User: The target is a lysozyme from Kluyvera, and the binder is a 94-residue minibinder.

Target: MSTGITTPSPQGLEFIKRFQGLSLEKYRDAEGLWVIGYGHLIREGERFDGCLTHAQAEMLFEQDVENYRQWLCQGINAPLAQHQFDALLSLAFSLGLEGLRQSAIVQAINRRDFNAALAEWLREEEQQSSLAFQRQAEASLFQSTGL

Starting design: MSILLKYYELTGYRNGAWQTLLQIILILIQETEDEEEKKYLEEAKEKLKKVAEEVREGKREDLSDEAFERIDKAVKEKGYKAILEEVDKLLEEQ

Predicted structure:
């Protein structure tokens, strides 16, 4: 485990919610995947047959955050500043665990090559997708010095 | 019970304004005990599901923040029946 930051800040959690948004009923996202709550990807075997309460959406969000936090703590070999951890956590909601394992961004961070990580974060294919604004915001957050 | 305050609390970049309004309606349905007011909310919900889907499909432009000020004011004056009335006006303005 790196000696850097291993937990999200409250500001990082709010950042993620602002990008994911809330849906109390399941819906299909632009990629065709079923989603509910704050960006919770509905897994095989899960059932959501009605409308969540807001409290239930918060609980799902907290569970997802903890799952991605655990992976980042184990899978990131470089010490991270708070804003870097928060940016990676936001990216995790887009990639999922398998996407994180295969991520060129994560590989560059583990080499301590943050310029390469940012280049991958902002690569041309991402800038032509519906997620371009989110990727740009995450990259800005990753670069910030805590301002 | 302010729709405008809930909007600022719940809005998200990927959800947009129409989807956020739908989530507010769903919360209000869960909280409202008056059956007539709940009926108005249910009618608004059905319209907004269609509108939110159109926005996600790229077939409709999203709303401005000023729309929520209009809806909030109308609800304070006339109750939940005003929601669908204001939604219909906003859609005609597009």
């Amino acid at each position: 485990m790196s000696t850097g930051i291993t937990t999200p800040s409250p500001q990082g959690l709010e950042f993620i919610k602002r990008f994911q948004g809330l849906s109390l009923e399941k819906y299909r996202d632009a990629e065709g995947l079923w989603v509910i709550g704050y960006g919770h990807l509905i897994r095989e075997g899960e059932r959501f047959d009605g409308c969540l309460t807001h409290a239930q959406a918060e609980m799902l969000f907290e569970q997802d955050v903890e799952n991605y936090r655990q992976w980042l703590c184990q899978g990131i070999n470089a010490p991270l500043a708070q804003h870097q951890f928060d940016a990676l956590l936001s990216l995790a909601f887009s990639l999922g665990l398998e996407g994180l394992r295969q991520s060129a961004i994560v590989q560059a961070i583990n080499r301590r090559d943050f310029n390469a990580a940012l280049a991958e974060w902002l690569r041309e294919e991402e800038q032509q997708s519906s997620l371009a604004f989110q990727r740009q915001a995450e990259a800005s957050l990753f670069q910030s010095t805590g301002l | 019970m302010s729709i405008l305050l809930k909007y600022y609390e719940l809005t998200g970049y990927r959800n947009g304004a129409w989807q956020t309004l739908l989530q507010i309606i769903l919360i209000l349905i869960q909280e409202t005990e008056d059956e007539e007011e709940k009926k108005y909310l249910e009618e608004a919900k059905e319209k907004l599901k269609k509108v939110a889907e159109e926005v996600r499909e790229g077939k409709r432009e999203d709303l401005s923040d000023e729309a929520f000020e209009r809806i909030d004011k109308a609800v304070k004056e006339k109750g939940y029946k005003a929601i669908l009335e204001e939604v219909d006006k906003l859609l005609e303005e597009q």

How does the binder sit?

Expert: All structures and binding outcomes here are computed, not measured. The end of the binder's first helix and the following loop, Tyr8 to Asn15, run along target residues Arg18 to Leu22, largely through backbone hydrogen bonds. Its second helix lies against the target's Leu22 to Glu25, Cys51 and Leu52. From the third helix, Lys49 forms a salt bridge with target Glu25, and Arg56 rests on target Tyr27.

User: What does Q30E do to this binder?

Expert: Predicted affinity is much lower. Gln30, in the second helix, hydrogen-bonds to the backbone of target Leu52, whereas the glutamate design cannot be placed reliably. Glutamate lacks the amide's hydrogen donor, which may be what that backbone needs.

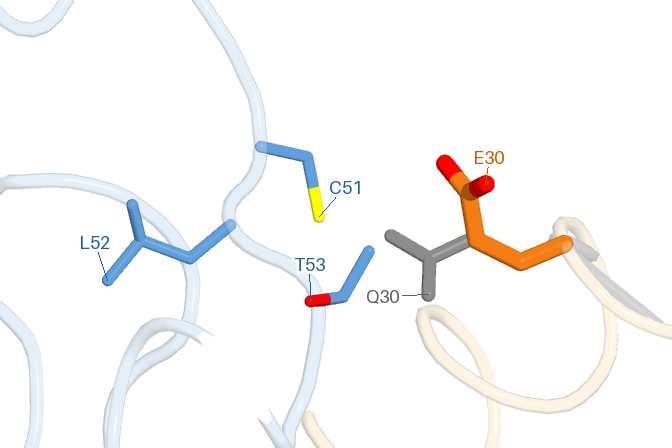
Q30E laid onto the earlier pose near target Cys51, Leu52 and Thr53, with the old side chain gray, the new one orange and target residues blue. The close-ups each come from a single predicted structure, whose polar contacts are dashed; the text counts only contacts that most of the models share.

User: And L10I?

Expert: This is a better predicted binder and becomes the running best. Ile10 keeps leucine's contact with target Leu22 and adds a backbone hydrogen bond to it, while the bond to target Arg18 passes from Tyr8 to Glu9. The branched side chain may seat the helix end more favorably.

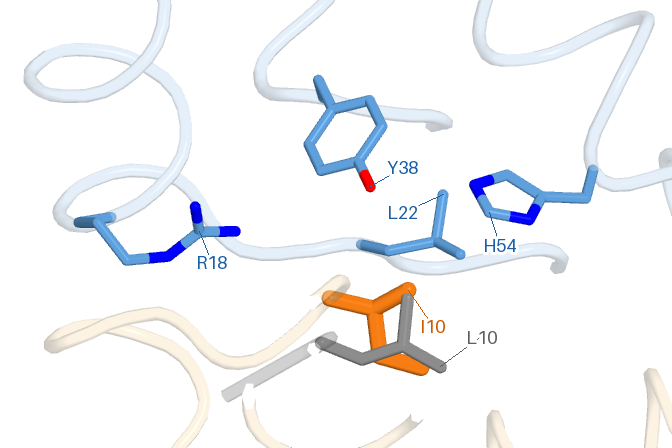
L10I with target Arg18, Leu22, Tyr38 and His54.

User: What about I10F?

Expert: Predicted affinity is lower. The ring touches target Leu22 and His54, but the backbone bond to Leu22 goes, as does Glu9's bond to target Arg18. Its bulk probably displaces the backbone, so Ile10 stays.

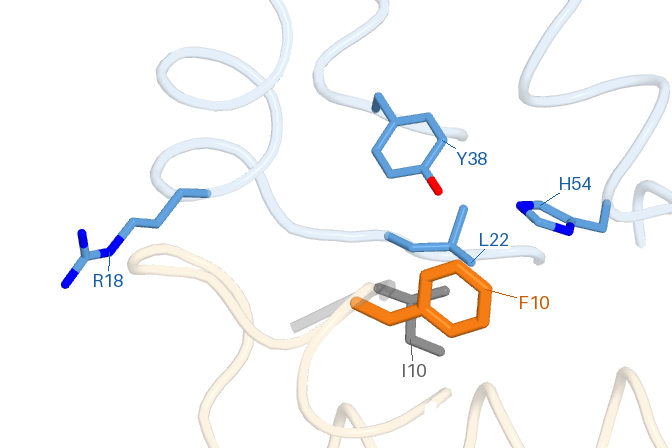
I10F with target Arg18, Leu22, Tyr38 and His54.

User: How does K45H fare?

Expert: It makes a poorer predicted binder and is set aside. Lys45, in the third helix, has no consistent target contact, and histidine only grazes target Glu25. Although Thr11 and Arg14 now touch target Gly21, Ile10 loses its hold on target Leu22 and Thr11 its bond to target Arg18.

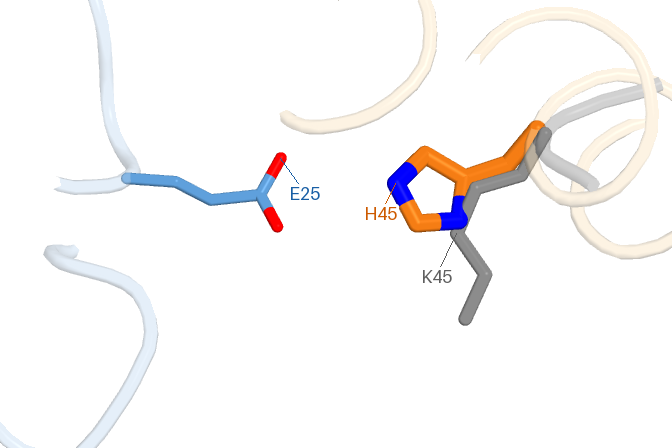
K45H beside target Glu25.

User: What happens with Q23N?

Expert: Predicted affinity is far lower. Gln23, in the second helix, lies against target Leu22 and Ser23 and hydrogen-bonds to the backbone of Leu24. Asparagine yields no dependable pose, perhaps because the same amide, one carbon shorter, cannot reach.

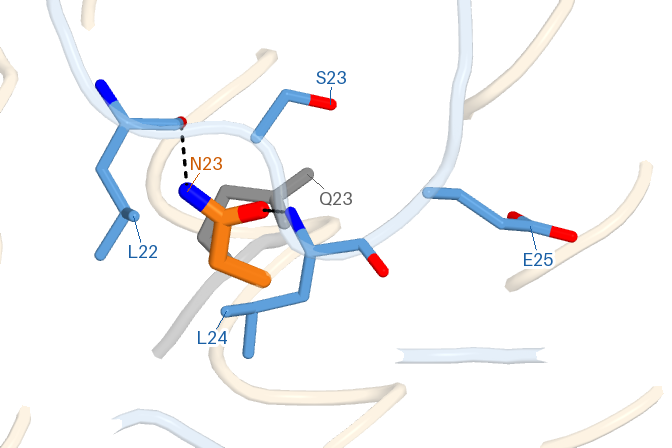
Q23N with target Leu22, Ser23, Leu24 and Glu25.

User: And G12H, in the loop?

Expert: The design is a much poorer predicted binder. Gly12 skims the target from Lys17 to Gly21, and with histidine the complex is left uncertain. There may be no room for a side chain.

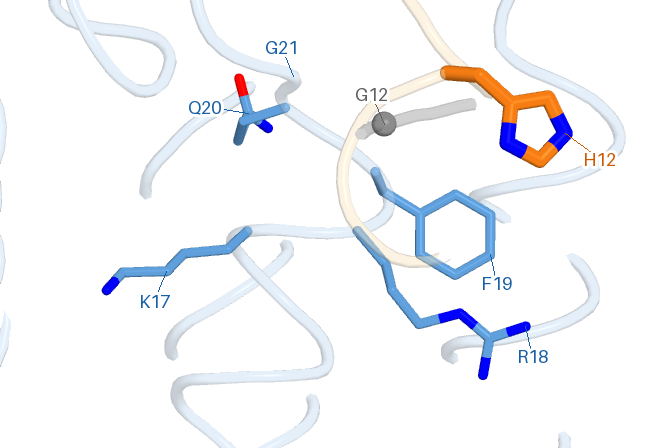
G12H beside target Lys17 through Gly21.

User: What does L26F give?

Expert: Lower predicted affinity. Leu26, in the second helix, nestles against target Leu24, Glu25 and Cys51, and phenylalanine loses Leu24. Gln23's contact with target Leu22 and Lys49's salt bridge also go, suggesting that the ring nudges the helices out of place.

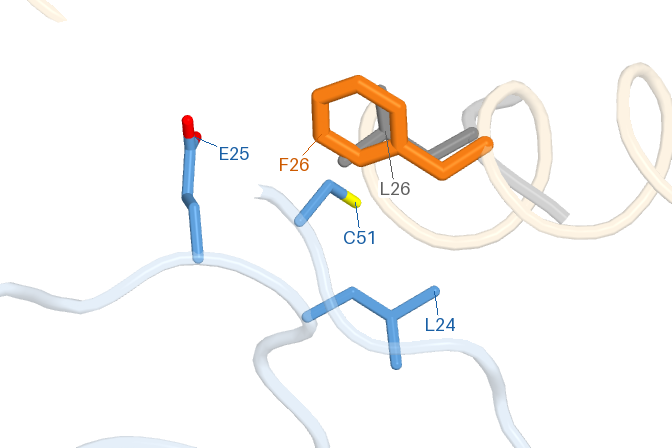
L26F with target Leu24, Glu25 and Cys51.

User: How about its neighbor, with I27N?

Expert: That is a far poorer predicted binder. Ile27 covers target Leu24 and His54, while the asparagine design has no trustworthy placement. A polar amide is probably a poor partner for that leucine.

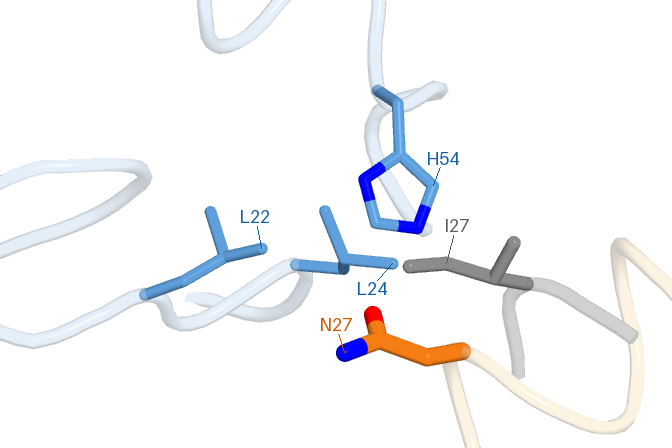
I27N with target Leu22, Leu24 and His54.

User: What comes of Q19R?

Expert: Predicted affinity is higher, making this the running best. In the second helix, Gln19 only brushes target Ser23, and arginine brushes both Ser23 and Tyr27. Lys49's salt bridge to target Glu25 disappears. Arginine can lie against aromatic rings, but such light contacts do not really explain the gain.

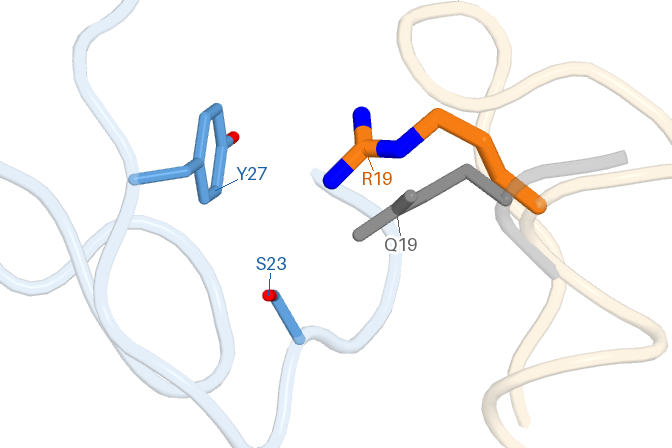
Q19R with target Ser23 and Tyr27.

User: And I10R?

Expert: Predicted affinity is much lower. Arginine gives up isoleucine's contacts with target Leu22, forming a salt bridge with target Glu14 but sitting near the like-charged Lys17. The backbone bonds from Thr11, Tyr13 and Arg14 to target Arg18 and Phe19 vanish, so the charge pair seems to cost the loop its alignment.

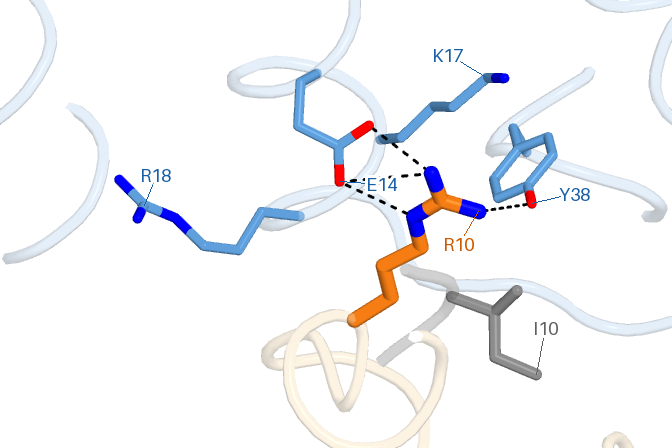
I10R with target Glu14, Lys17, Arg18 and Tyr38, the old binder laid onto the new pose.

User: What does Y13R do?

Expert: It gives a much poorer predicted binder. Tyr13, in the loop, pairs its backbone with target Arg18 and leans on Phe19 and Phe133. With arginine no pose is convincing, plausibly because a flexible, charged chain suits that aromatic patch badly.

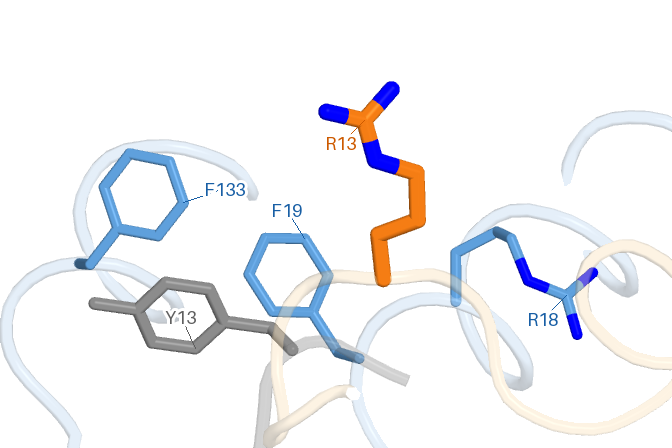
Y13R laid onto the earlier pose near target Arg18, Phe19 and Phe133.

User: What about K45H on the current running best?

Expert: This time predicted affinity is higher, and the design becomes the running best. Where lysine has no lasting contact, His45 hydrogen-bonds to target Glu25, though Ile27 loses touch with target His54. Only Arg19 distinguishes this from the earlier K45H design, so the swap appears to depend on context. Perhaps Glu25 is more available once Lys49 has let go.

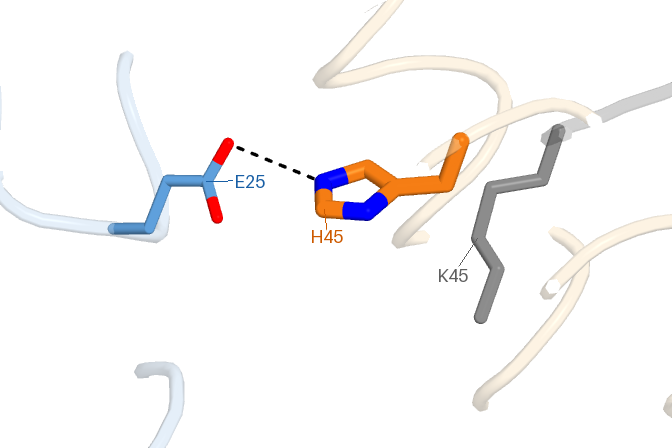
K45H beside target Glu25.

User: How does G12T turn out?

Expert: Predicted affinity is far lower. Threonine presses against target Arg18 and Gly21, which glycine merely skims, but the backbone bonds from Ile10 to target Leu22 and Arg14 to target Phe19 break. Asn15 also leaves target Gly21. As with histidine, a side chain here seems to crowd the loop.

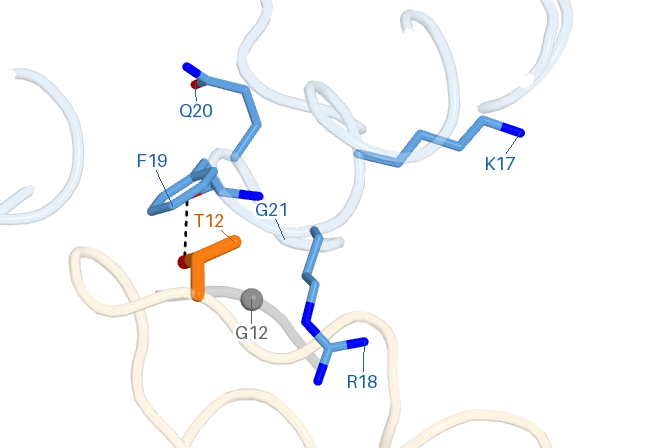
G12T beside target Lys17 through Gly21.

User: And N15V?

Expert: A better predicted binder results, and it is the new running best. Asn15 touches target Gly21 and Tyr27 and hydrogen-bonds to the backbone of Leu22. Valine trades that bond for nonpolar contact with Leu22, keeps Gly21 and Tyr27, and pairs its own backbone with target Gln20. Its preference for an extended backbone may help.

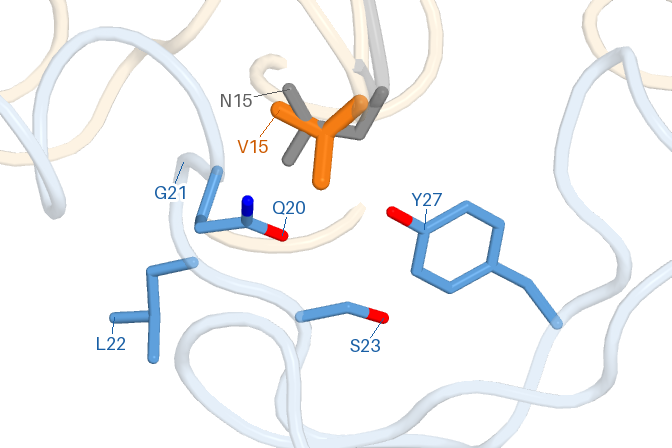
N15V with target Gln20, Gly21, Leu22, Ser23 and Tyr27.

User: What about T11I?

Expert: Predicted affinity is about the same, so Thr11 stays. Both residues bond to target Arg18 through their backbone, which probably explains why the side chain matters little.

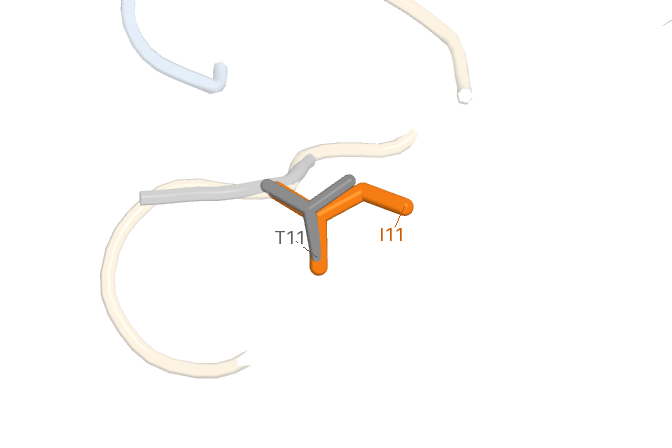
T11I, with no target residue close enough to be drawn.

User: How does R14V do?

Expert: It is a far poorer predicted binder. Arg14 pairs its backbone with target Phe19, hydrogen-bonds to Gln20, lies against Val35 and forms a salt bridge with Asp29. Valine keeps no stable contact, and the backbone bonds of Glu9, Thr11 and Val15 go too, although Lys49 regains its salt bridge. Arginine's reach and charge seem to anchor the loop.

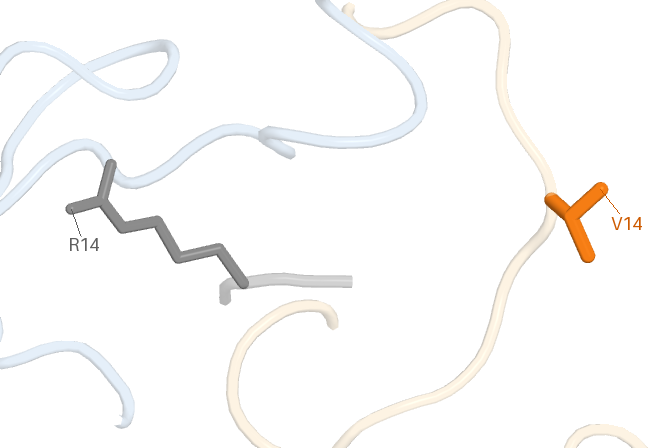
R14V, the old binder laid onto the new pose, with no target residue close enough to be drawn.

User: And Y13Q?

Expert: Predicted affinity is much lower. Glutamine still touches target Phe19 and Phe133, but loses tyrosine's backbone bonds to Arg18 and Phe19. Those of Glu9, Thr11 and Val15 also disappear. Taken with Y13R, this suggests the ring holds the loop in position.

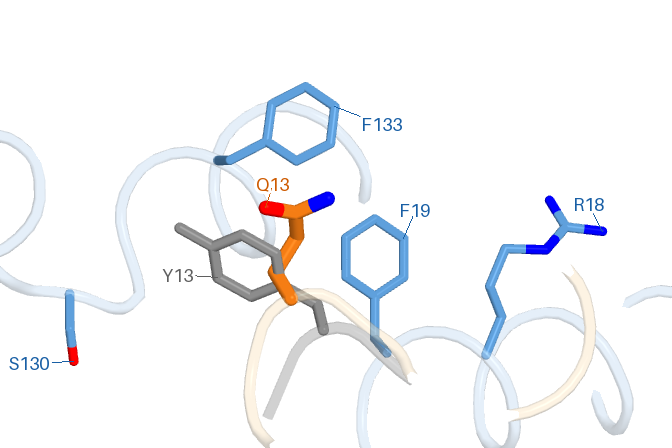
Y13Q with target Arg18, Phe19, Ser130 and Phe133.

User: Which design is best overall?

Expert: The one carrying L10I, N15V, Q19R and K45H. It is a far better predicted binder than the start, and its interface is modelled with confidence.

Final design: MSILLKYYEITGYRVGAWRTLLQIILILIQETEDEEEKKYLEEAHEKLKKVAEEVREGKREDLSDEAFERIDKAVKEKGYKAILEEVDKLLEEQ

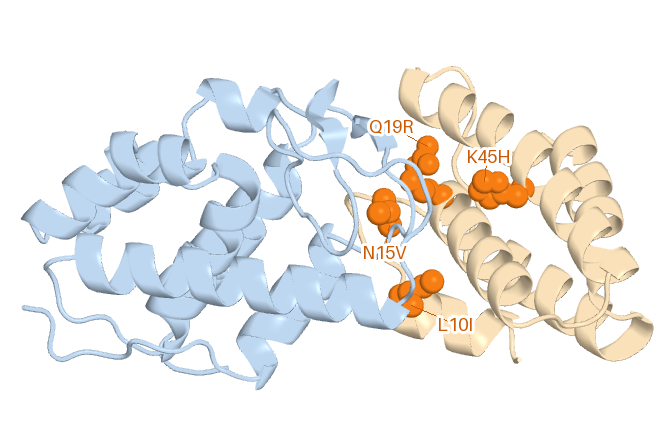
The whole final complex, with the target pale blue, the binder pale orange and side chains that differ from the start as orange spheres.

User: So what does this target want from a binder?

Expert: The predictions favor a binder whose backbone, from Glu9 to Val15, hydrogen-bonds along target Arg18 to Leu22. That stretch does best with branched, nonpolar Ile10 and Val15 against target Leu22, tiny Gly12, aromatic Tyr13 on the target's phenylalanines, and long, positive Arg14 reaching target Asp29. Position 11 accepts threonine or isoleucine.

In the second helix, they favor aliphatic Leu26 and Ile27 over target Leu24, flanked by Gln23 and Gln30, whose amides reach the target's backbone. Arg19 near target Tyr27 helps, and His45 facing target Glu25 helps only in the design that has Arg19.

The predictions argue against a ring or positive charge at 10, a side chain at 12, losing the ring at 13 or the arginine at 14, shortening 23, enlarging 26, a polar residue at 27 and an acid at 30. A new side-chain contact does not make up for disrupting the loop's backbone bonds in any of these designs.